Engineer: Let's set out the two chains of the problem first. The target is a DRBM domain-containing protein from Rhizoctonia solani, and the binder is an antibody Fv with a heavy and a light chain.
Target sequence: MVRRYILNQAGESVDTFPWVQAFEAWAQRTRTTYNWSHAEHSNTSARWSATATFETHRITGYGQNKKQAERDAVIKIEKAGILYI
Starting binder, heavy then light: VH: QVQLQQSGAELMKPGASVKISCKATGYTITDYIMAWVKQRPGHGLEWIGEIEPKYGFSNYNEKFKGKATFTADTSSNTAYMQLSSLTSEDSAVYYCARLNELSSAFDYWGQGTTLTVSS VL: DIQMTQTTSSLSASLGDRVTISCRASQDIKNRLNWYQQKPDGTVKLLIYYSSKLQSGVPSRFSGSGSGTDYSLTISNLEQEDIATYFCQQDESDPPTFGGGTKLEIK
Where does the binder sit?

Analyst: On a face built from the target's strand residues W48 to Y62, helix residues D72, K76 and A80, and nearby loops that include H41, E55, T56 and I82. CDR-H2 of the heavy chain covers A46 and Y62, CDR-H3 runs along T56 to T60, and the light chain lies near T53, E55, T56 and R58. Numbering is sequential along each chain. Structures and binding effects alike are computed by a model, not measured.

Engineer: Start with heavy E101Y in CDR-H3. E101 pairs backbone to backbone with the target's R58, lies against R58 and I59, and uses its side chain to hydrogen-bond the backbone of T60 and form a salt bridge with K76. Would the mutant bind more weakly than the current lead, or more strongly?

Analyst: Much more weakly, by prediction, so the starting design remains the current lead. The model finds no reliable placement for Y101, so its new contacts can't be read. A likely reason is charge: tyrosine has no negative charge to offer K76.

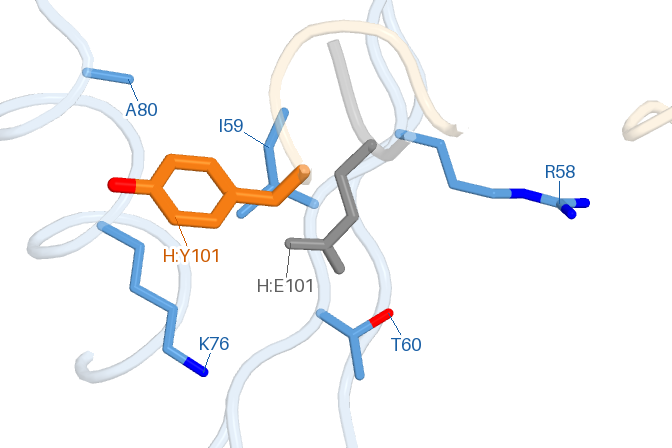
Heavy E101Y in close-up, with the old side chain gray, the new one orange and the target's R58, I59, T60, K76 and A80 blue. Here and below, any dashes link polar atoms that lie close in one sampled model; a bond that most other predictions lack is treated as absent in the text.

Engineer: Next, a double mutant: heavy I33T in CDR-H1 with light Y50R in CDR-L2. I33 only grazes the target's Y62, while Y50 rests against E55 and T56. If the current lead acquires both, which way does binding move?

Analyst: Sharply downward, the model predicts, and the lead is unchanged. Neither new residue gets a trustworthy position. With two edits made together, the loss can't be assigned to either one.

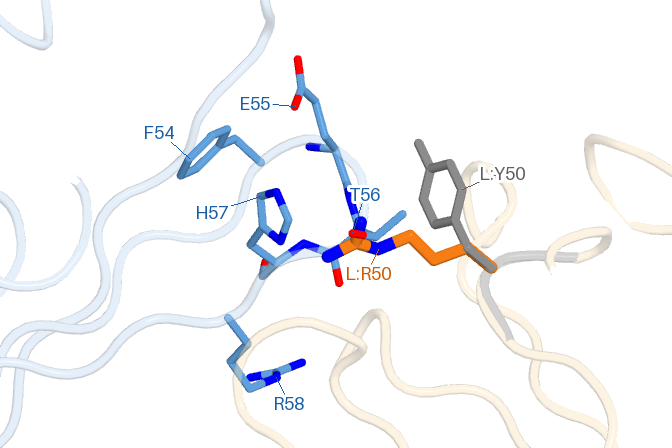
Light Y50R laid onto the earlier design's pose, with the target's F54, E55, T56, H57 and R58.

Engineer: Another pair, both in CDR-L3: light D94L and light P96L. D94 has only slight contact with the target's R58, and P96 has no lasting contact. Stronger binder, weaker binder, or no change?

Analyst: No change to speak of, as predicted, so neither edit is carried forward. Neither leucine gains a lasting contact. Little was touching the target there before, which probably explains why little is lost.

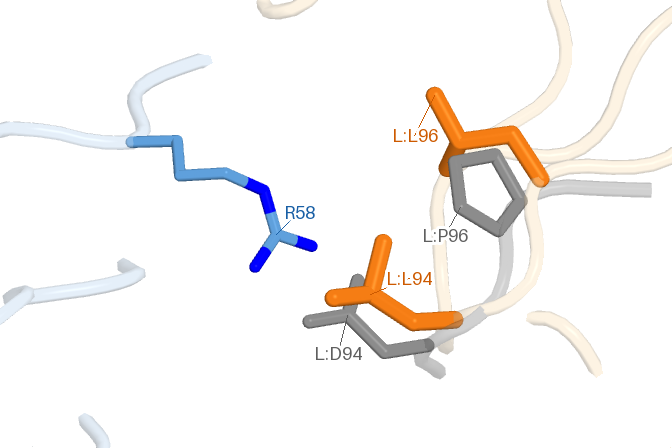
Light D94L and light P96L near the target's R58.

Engineer: Does heavy Y55R affect predicted binding? In CDR-H2, Y55 hydrogen-bonds N43 through its backbone, and it rests against A46 and Y62 of the target.

Analyst: It doesn't appear to; the prediction is about level, and the lead keeps Y55. R55 still lies against Y62 and gains a salt bridge with D72, but the contacts with N43 and A46 go, as does heavy F57's contact with N43. The new charge pairing may offset what is lost.

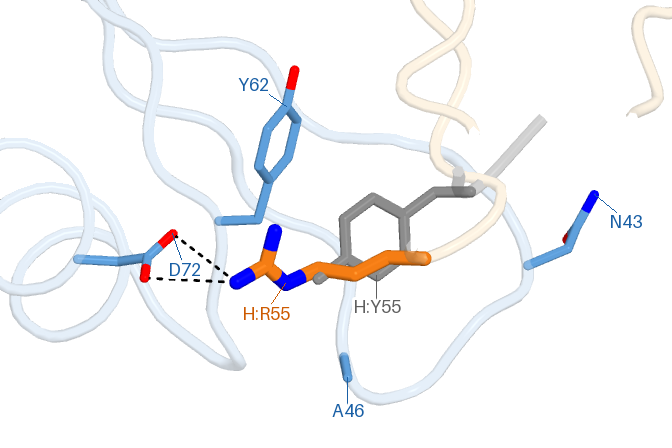
Heavy Y55R with the target's N43, A46, Y62 and D72.

Engineer: Heavy L99V trims a CDR-H3 side chain that only brushes the target's R58. Is this mutant a stronger or a weaker candidate?

Analyst: Weaker, it seems, and by a wide margin in the prediction. The lead stands. V99 isn't placed with any confidence. Valine is smaller than leucine, so lost bulk may matter, though so light a contact doesn't explain so large a drop.

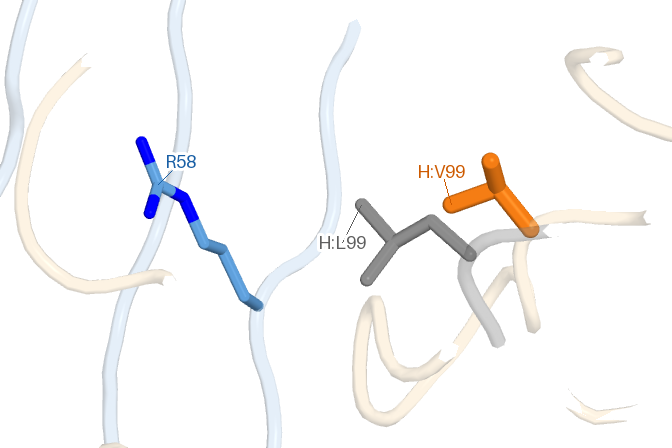
Heavy L99V beside the target's R58.

Engineer: Now light Y50R alone, without the heavy-chain edit. Y50 still lies against the target's E55 and T56. Weaker or stronger than the current lead?

Analyst: Far weaker, the model expects, and the lead is kept. So this edit is enough by itself to produce a large predicted loss, while the effect of heavy I33T remains unknown. R50 has no dependable pose. An added positive charge may sit badly near R58, even with E55 close by.

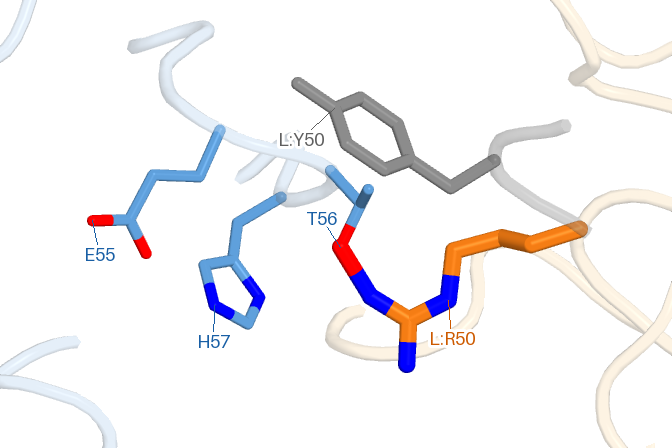
Light Y50R with the target's E55, T56 and H57.

Engineer: Take heavy E101D together with heavy S104Q. E101 holds the contacts we covered, with R58, I59, T60 and K76. The S104 side chain hydrogen-bonds the target's backbone at T56 and R58. Which direction would binding move?

Analyst: Downward again, and by a lot, in the prediction; the lead doesn't change. Neither new residue is placed reliably. Aspartate keeps the charge but is shorter, and glutamine is bulkier than serine. Either could disturb the fit, and this mutant can't separate them.

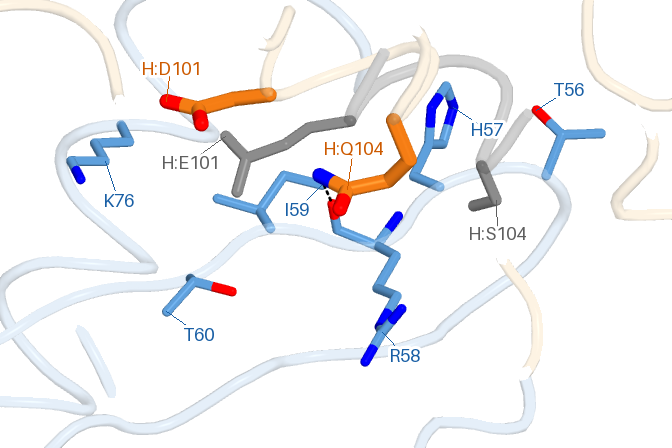
Heavy E101D and heavy S104Q with the target's T56, H57, R58, I59, T60 and K76.

Engineer: Heavy S103P is next door in CDR-H3, where S103 makes only marginal contact with the target's T56. Which bin: stronger, weaker, or no change?

Analyst: Weaker binder, by a plain predicted margin, so S103 stays. P103 does lie against T56, and its neighbors gain side-chain contacts: L102 with H57 and I59, S104 with R58. But L102 loses its backbone hydrogen bonds to T56 and H57, and S104 loses its bond to the T56 backbone. Proline's rigidity may have shifted the loop.

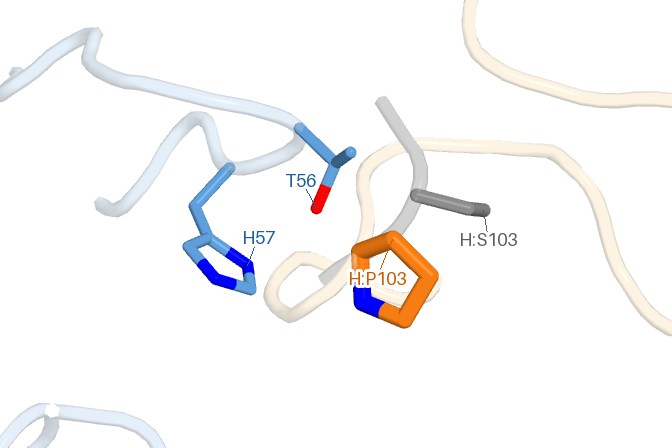
Heavy S103P with the target's T56 and H57.

Engineer: Tell me whether heavy S103T plus light D94F affects binding. S103 and D94 have only slight contact with the target's T56 and R58, respectively.

Analyst: It seems to: predicted binding improves, and this mutant becomes the current lead, carrying both edits. F94 now lies against R58, while T103 still only skims T56. Elsewhere, heavy E50 forms a salt bridge with R58, heavy L99 settles against R58, and heavy S58 gains a backbone hydrogen bond to H41; light Y49 loses T56. The aromatic ring's added surface on R58 may help, but the two edits aren't separated.

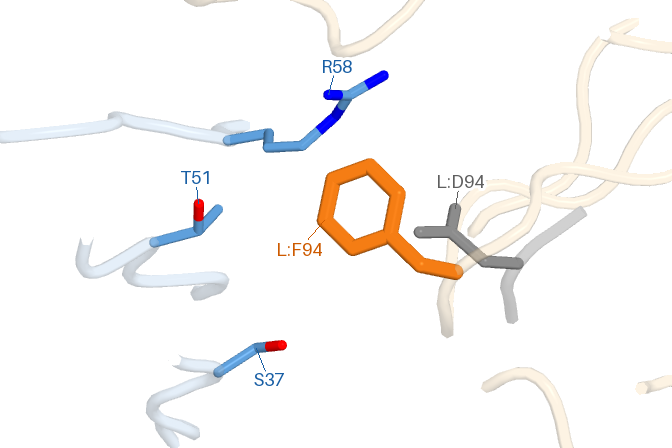
Light D94F with the target's S37, T51 and R58.

Engineer: On that new lead, heavy L99F replaces a leucine that now rests on the target's R58. Stronger or weaker candidate?

Analyst: Stronger, it seems; the predicted gain is clear, and L99F joins the current lead. F99 stays against R58, and light Y49 regains T56. The heavy E50 salt bridge with R58 disappears, so the improvement doesn't depend on it. A larger, aromatic side chain probably covers R58 better.

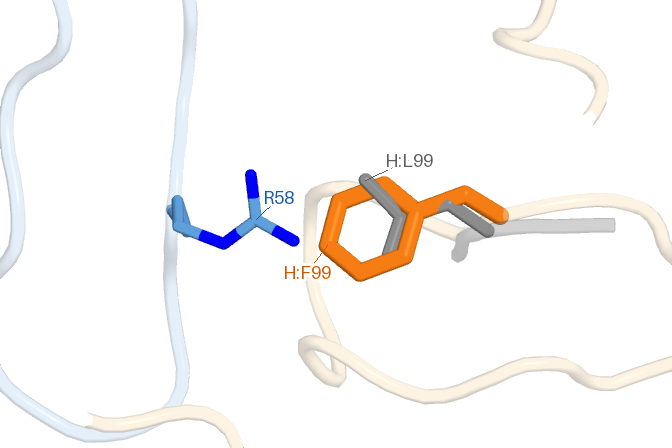
Heavy L99F against the target's R58.

Engineer: Light F94E puts an acid where the phenylalanine lies against the target's R58. Weaker or stronger?

Analyst: Probably neither; the two are predicted to be roughly equal, and the lead keeps F94. E94 makes no lasting contact, and light D91 loses its packing against R58. The contacts alone would suggest some loss, so they don't explain the level result. They do suggest that F94 isn't essential in this lead.

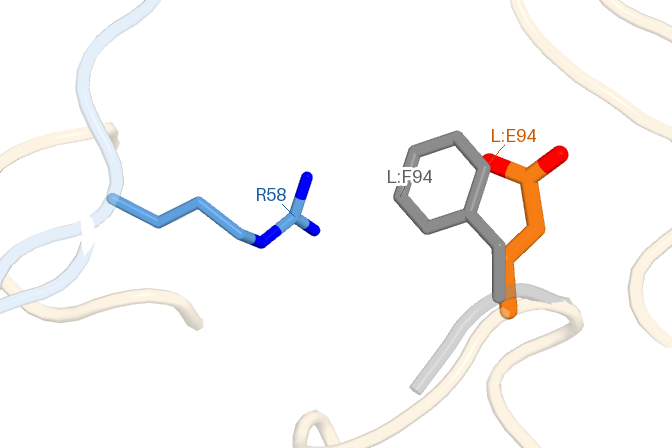
Light F94E near the target's R58.

Engineer: Suppose the current lead acquires heavy L102V. L102 hydrogen-bonds T56 and H57 through its backbone, and its side chain lies against the target's I82. Where does binding go?

Analyst: Probably nowhere; the prediction stays flat, and L102 is retained. V102 keeps every one of those contacts. Valine is smaller but still hydrophobic, which seems to be enough beside I82.

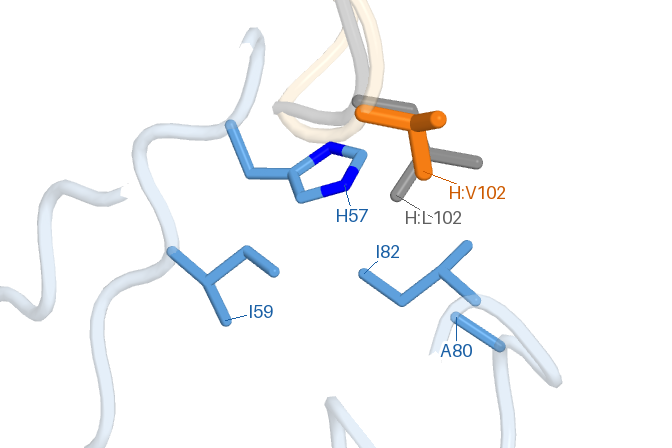
Heavy L102V with the target's H57, I59, A80 and I82.

Engineer: Sort heavy S104L with light F94H. S104 bonds the target's backbone at T56 and R58 through its side chain, and F94 covers R58.

Analyst: Weaker binder, by a large predicted margin; the lead is untouched. Neither replacement has a confident position. Leucine's side chain can't make hydrogen bonds, which could account for part of the loss, but histidine at 94 was never tried alone.

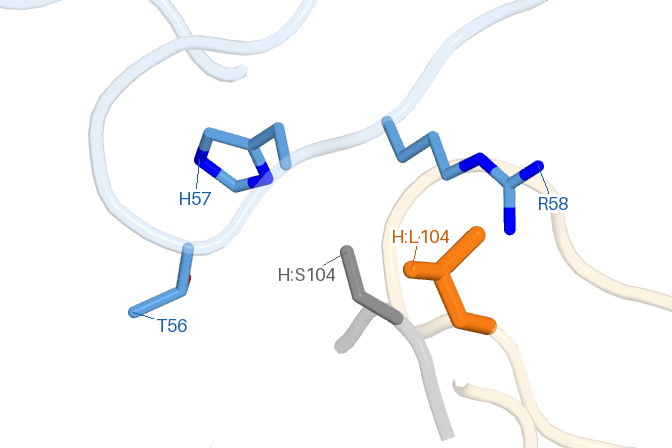
Heavy S104L with the target's T56, H57 and R58.

Engineer: Does heavy Y55L with heavy F99M make a difference? In the current lead, Y55 lies against the target's Y62 and F99 against R58.

Analyst: It seems to: binding is predicted to weaken greatly, so both aromatics stay. Yet L55 still meets Y62 and M99 still meets R58. The listed contacts don't explain the drop, and the pair can't show which edit is responsible.

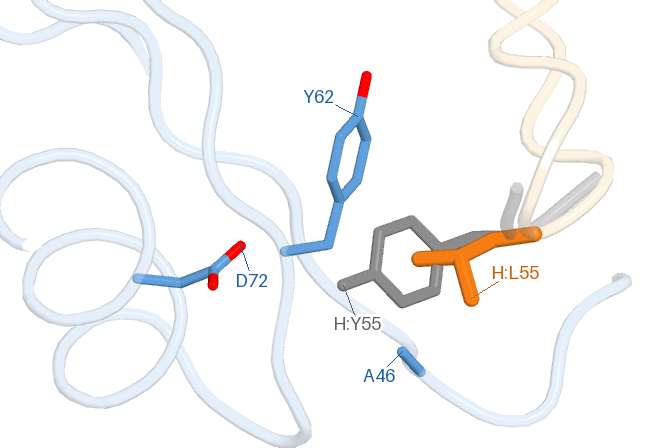
Heavy Y55L with the target's A46, Y62 and D72.

Engineer: Back to position 102 with heavy L102N. The leucine's backbone bonds reach T56 and H57, and its side chain meets the target's I82. Stronger or weaker candidate?

Analyst: Much weaker, by the model's estimate, and L102 remains in the lead. N102 keeps the backbone bonds but loses I82. Heavy Y55 also loses Y62, heavy F57 loses H41, and light Y49 loses T56. New salt bridges, heavy E50 with R58 and heavy E52 with K76, don't rescue the prediction, nor does light F94 reaching T51. A polar side chain is probably a poor match for I82.

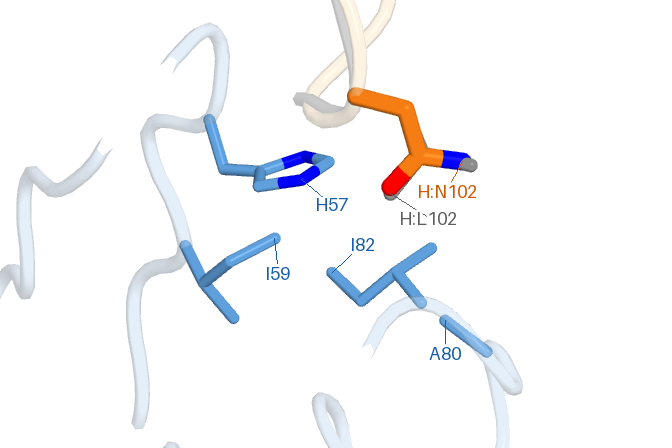
Heavy L102N with the target's H57, I59, A80 and I82.

Engineer: And heavy E52L, in CDR-H2, where E52 lies against the target's Y62? Weaker or stronger than the current lead?

Analyst: Probably neither; predicted binding is about equal, so E52 is kept. L52 holds the same contact with Y62, and heavy F57 gains one with T44. E52 forms no salt bridge in this lead, so losing its charge may cost little.

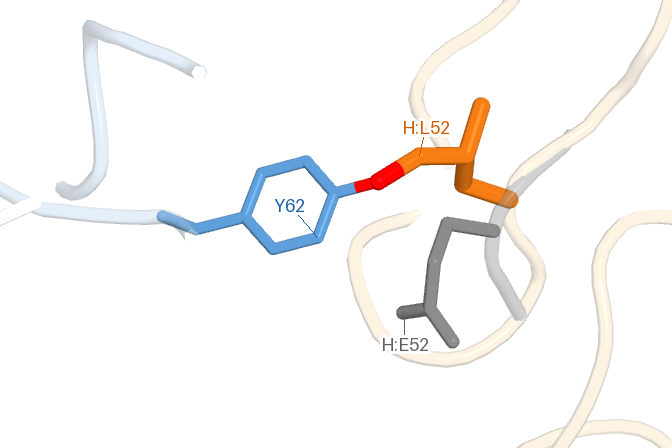
Heavy E52L beside the target's Y62.

Engineer: Which design comes out best overall?

Analyst: The one carrying heavy S103T, heavy L99F and light D94F, predicted to be far better than the start.
Final binder, heavy then light: VH: QVQLQQSGAELMKPGASVKISCKATGYTITDYIMAWVKQRPGHGLEWIGEIEPKYGFSNYNEKFKGKATFTADTSSNTAYMQLSSLTSEDSAVYYCARFNELTSAFDYWGQGTTLTVSS VL: DIQMTQTTSSLSASLGDRVTISCRASQDIKNRLNWYQQKPDGTVKLLIYYSSKLQSGVPSRFSGSGSGTDYSLTISNLEQEDIATYFCQQDESFPPTFGGGTKLEIK

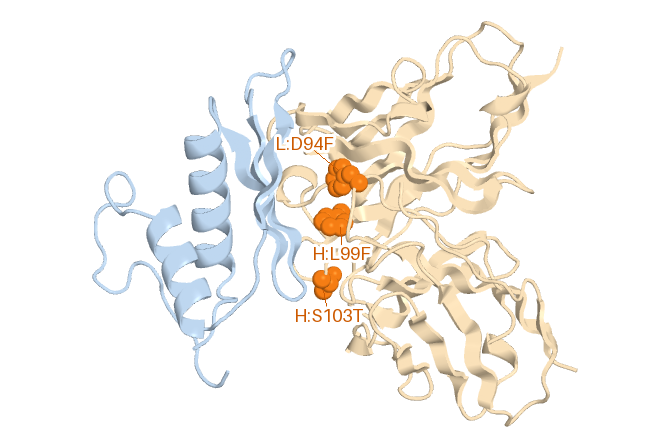
The whole final complex, with the target pale blue, the binder pale orange and the side chains that differ from the start shown as orange spheres.

Engineer: So what does this target want from a binder?

Analyst: The predictions favor a CDR-H3 that fits closely along T56 to T60. At heavy 101, keep glutamate, which reaches K76 and the T60 backbone; tyrosine fails there, and aspartate was tested only alongside another edit. At heavy 102, use a hydrophobic side chain facing I82: leucine or valine serves, asparagine doesn't. At heavy 99, favor bulk over R58: phenylalanine beats leucine, and valine falls well short. Methionine's effect is unresolved.

Serine at heavy 104 looks worth keeping for its bonds to the target's backbone, though both replacements came with partners. At heavy 103, avoid proline; threonine is acceptable in the best design, but its own contribution is unknown.

On the light chain, keep tyrosine at 50 beside E55 and T56, and avoid arginine. Position 94 is more forgiving: phenylalanine arrived with a gain, but glutamate later did about as well. In CDR-H2, heavy 52 tolerates leucine against Y62, and heavy 55 tolerated arginine in the starting design. Leucine at 55 remains in doubt, because it was tried only with F99M.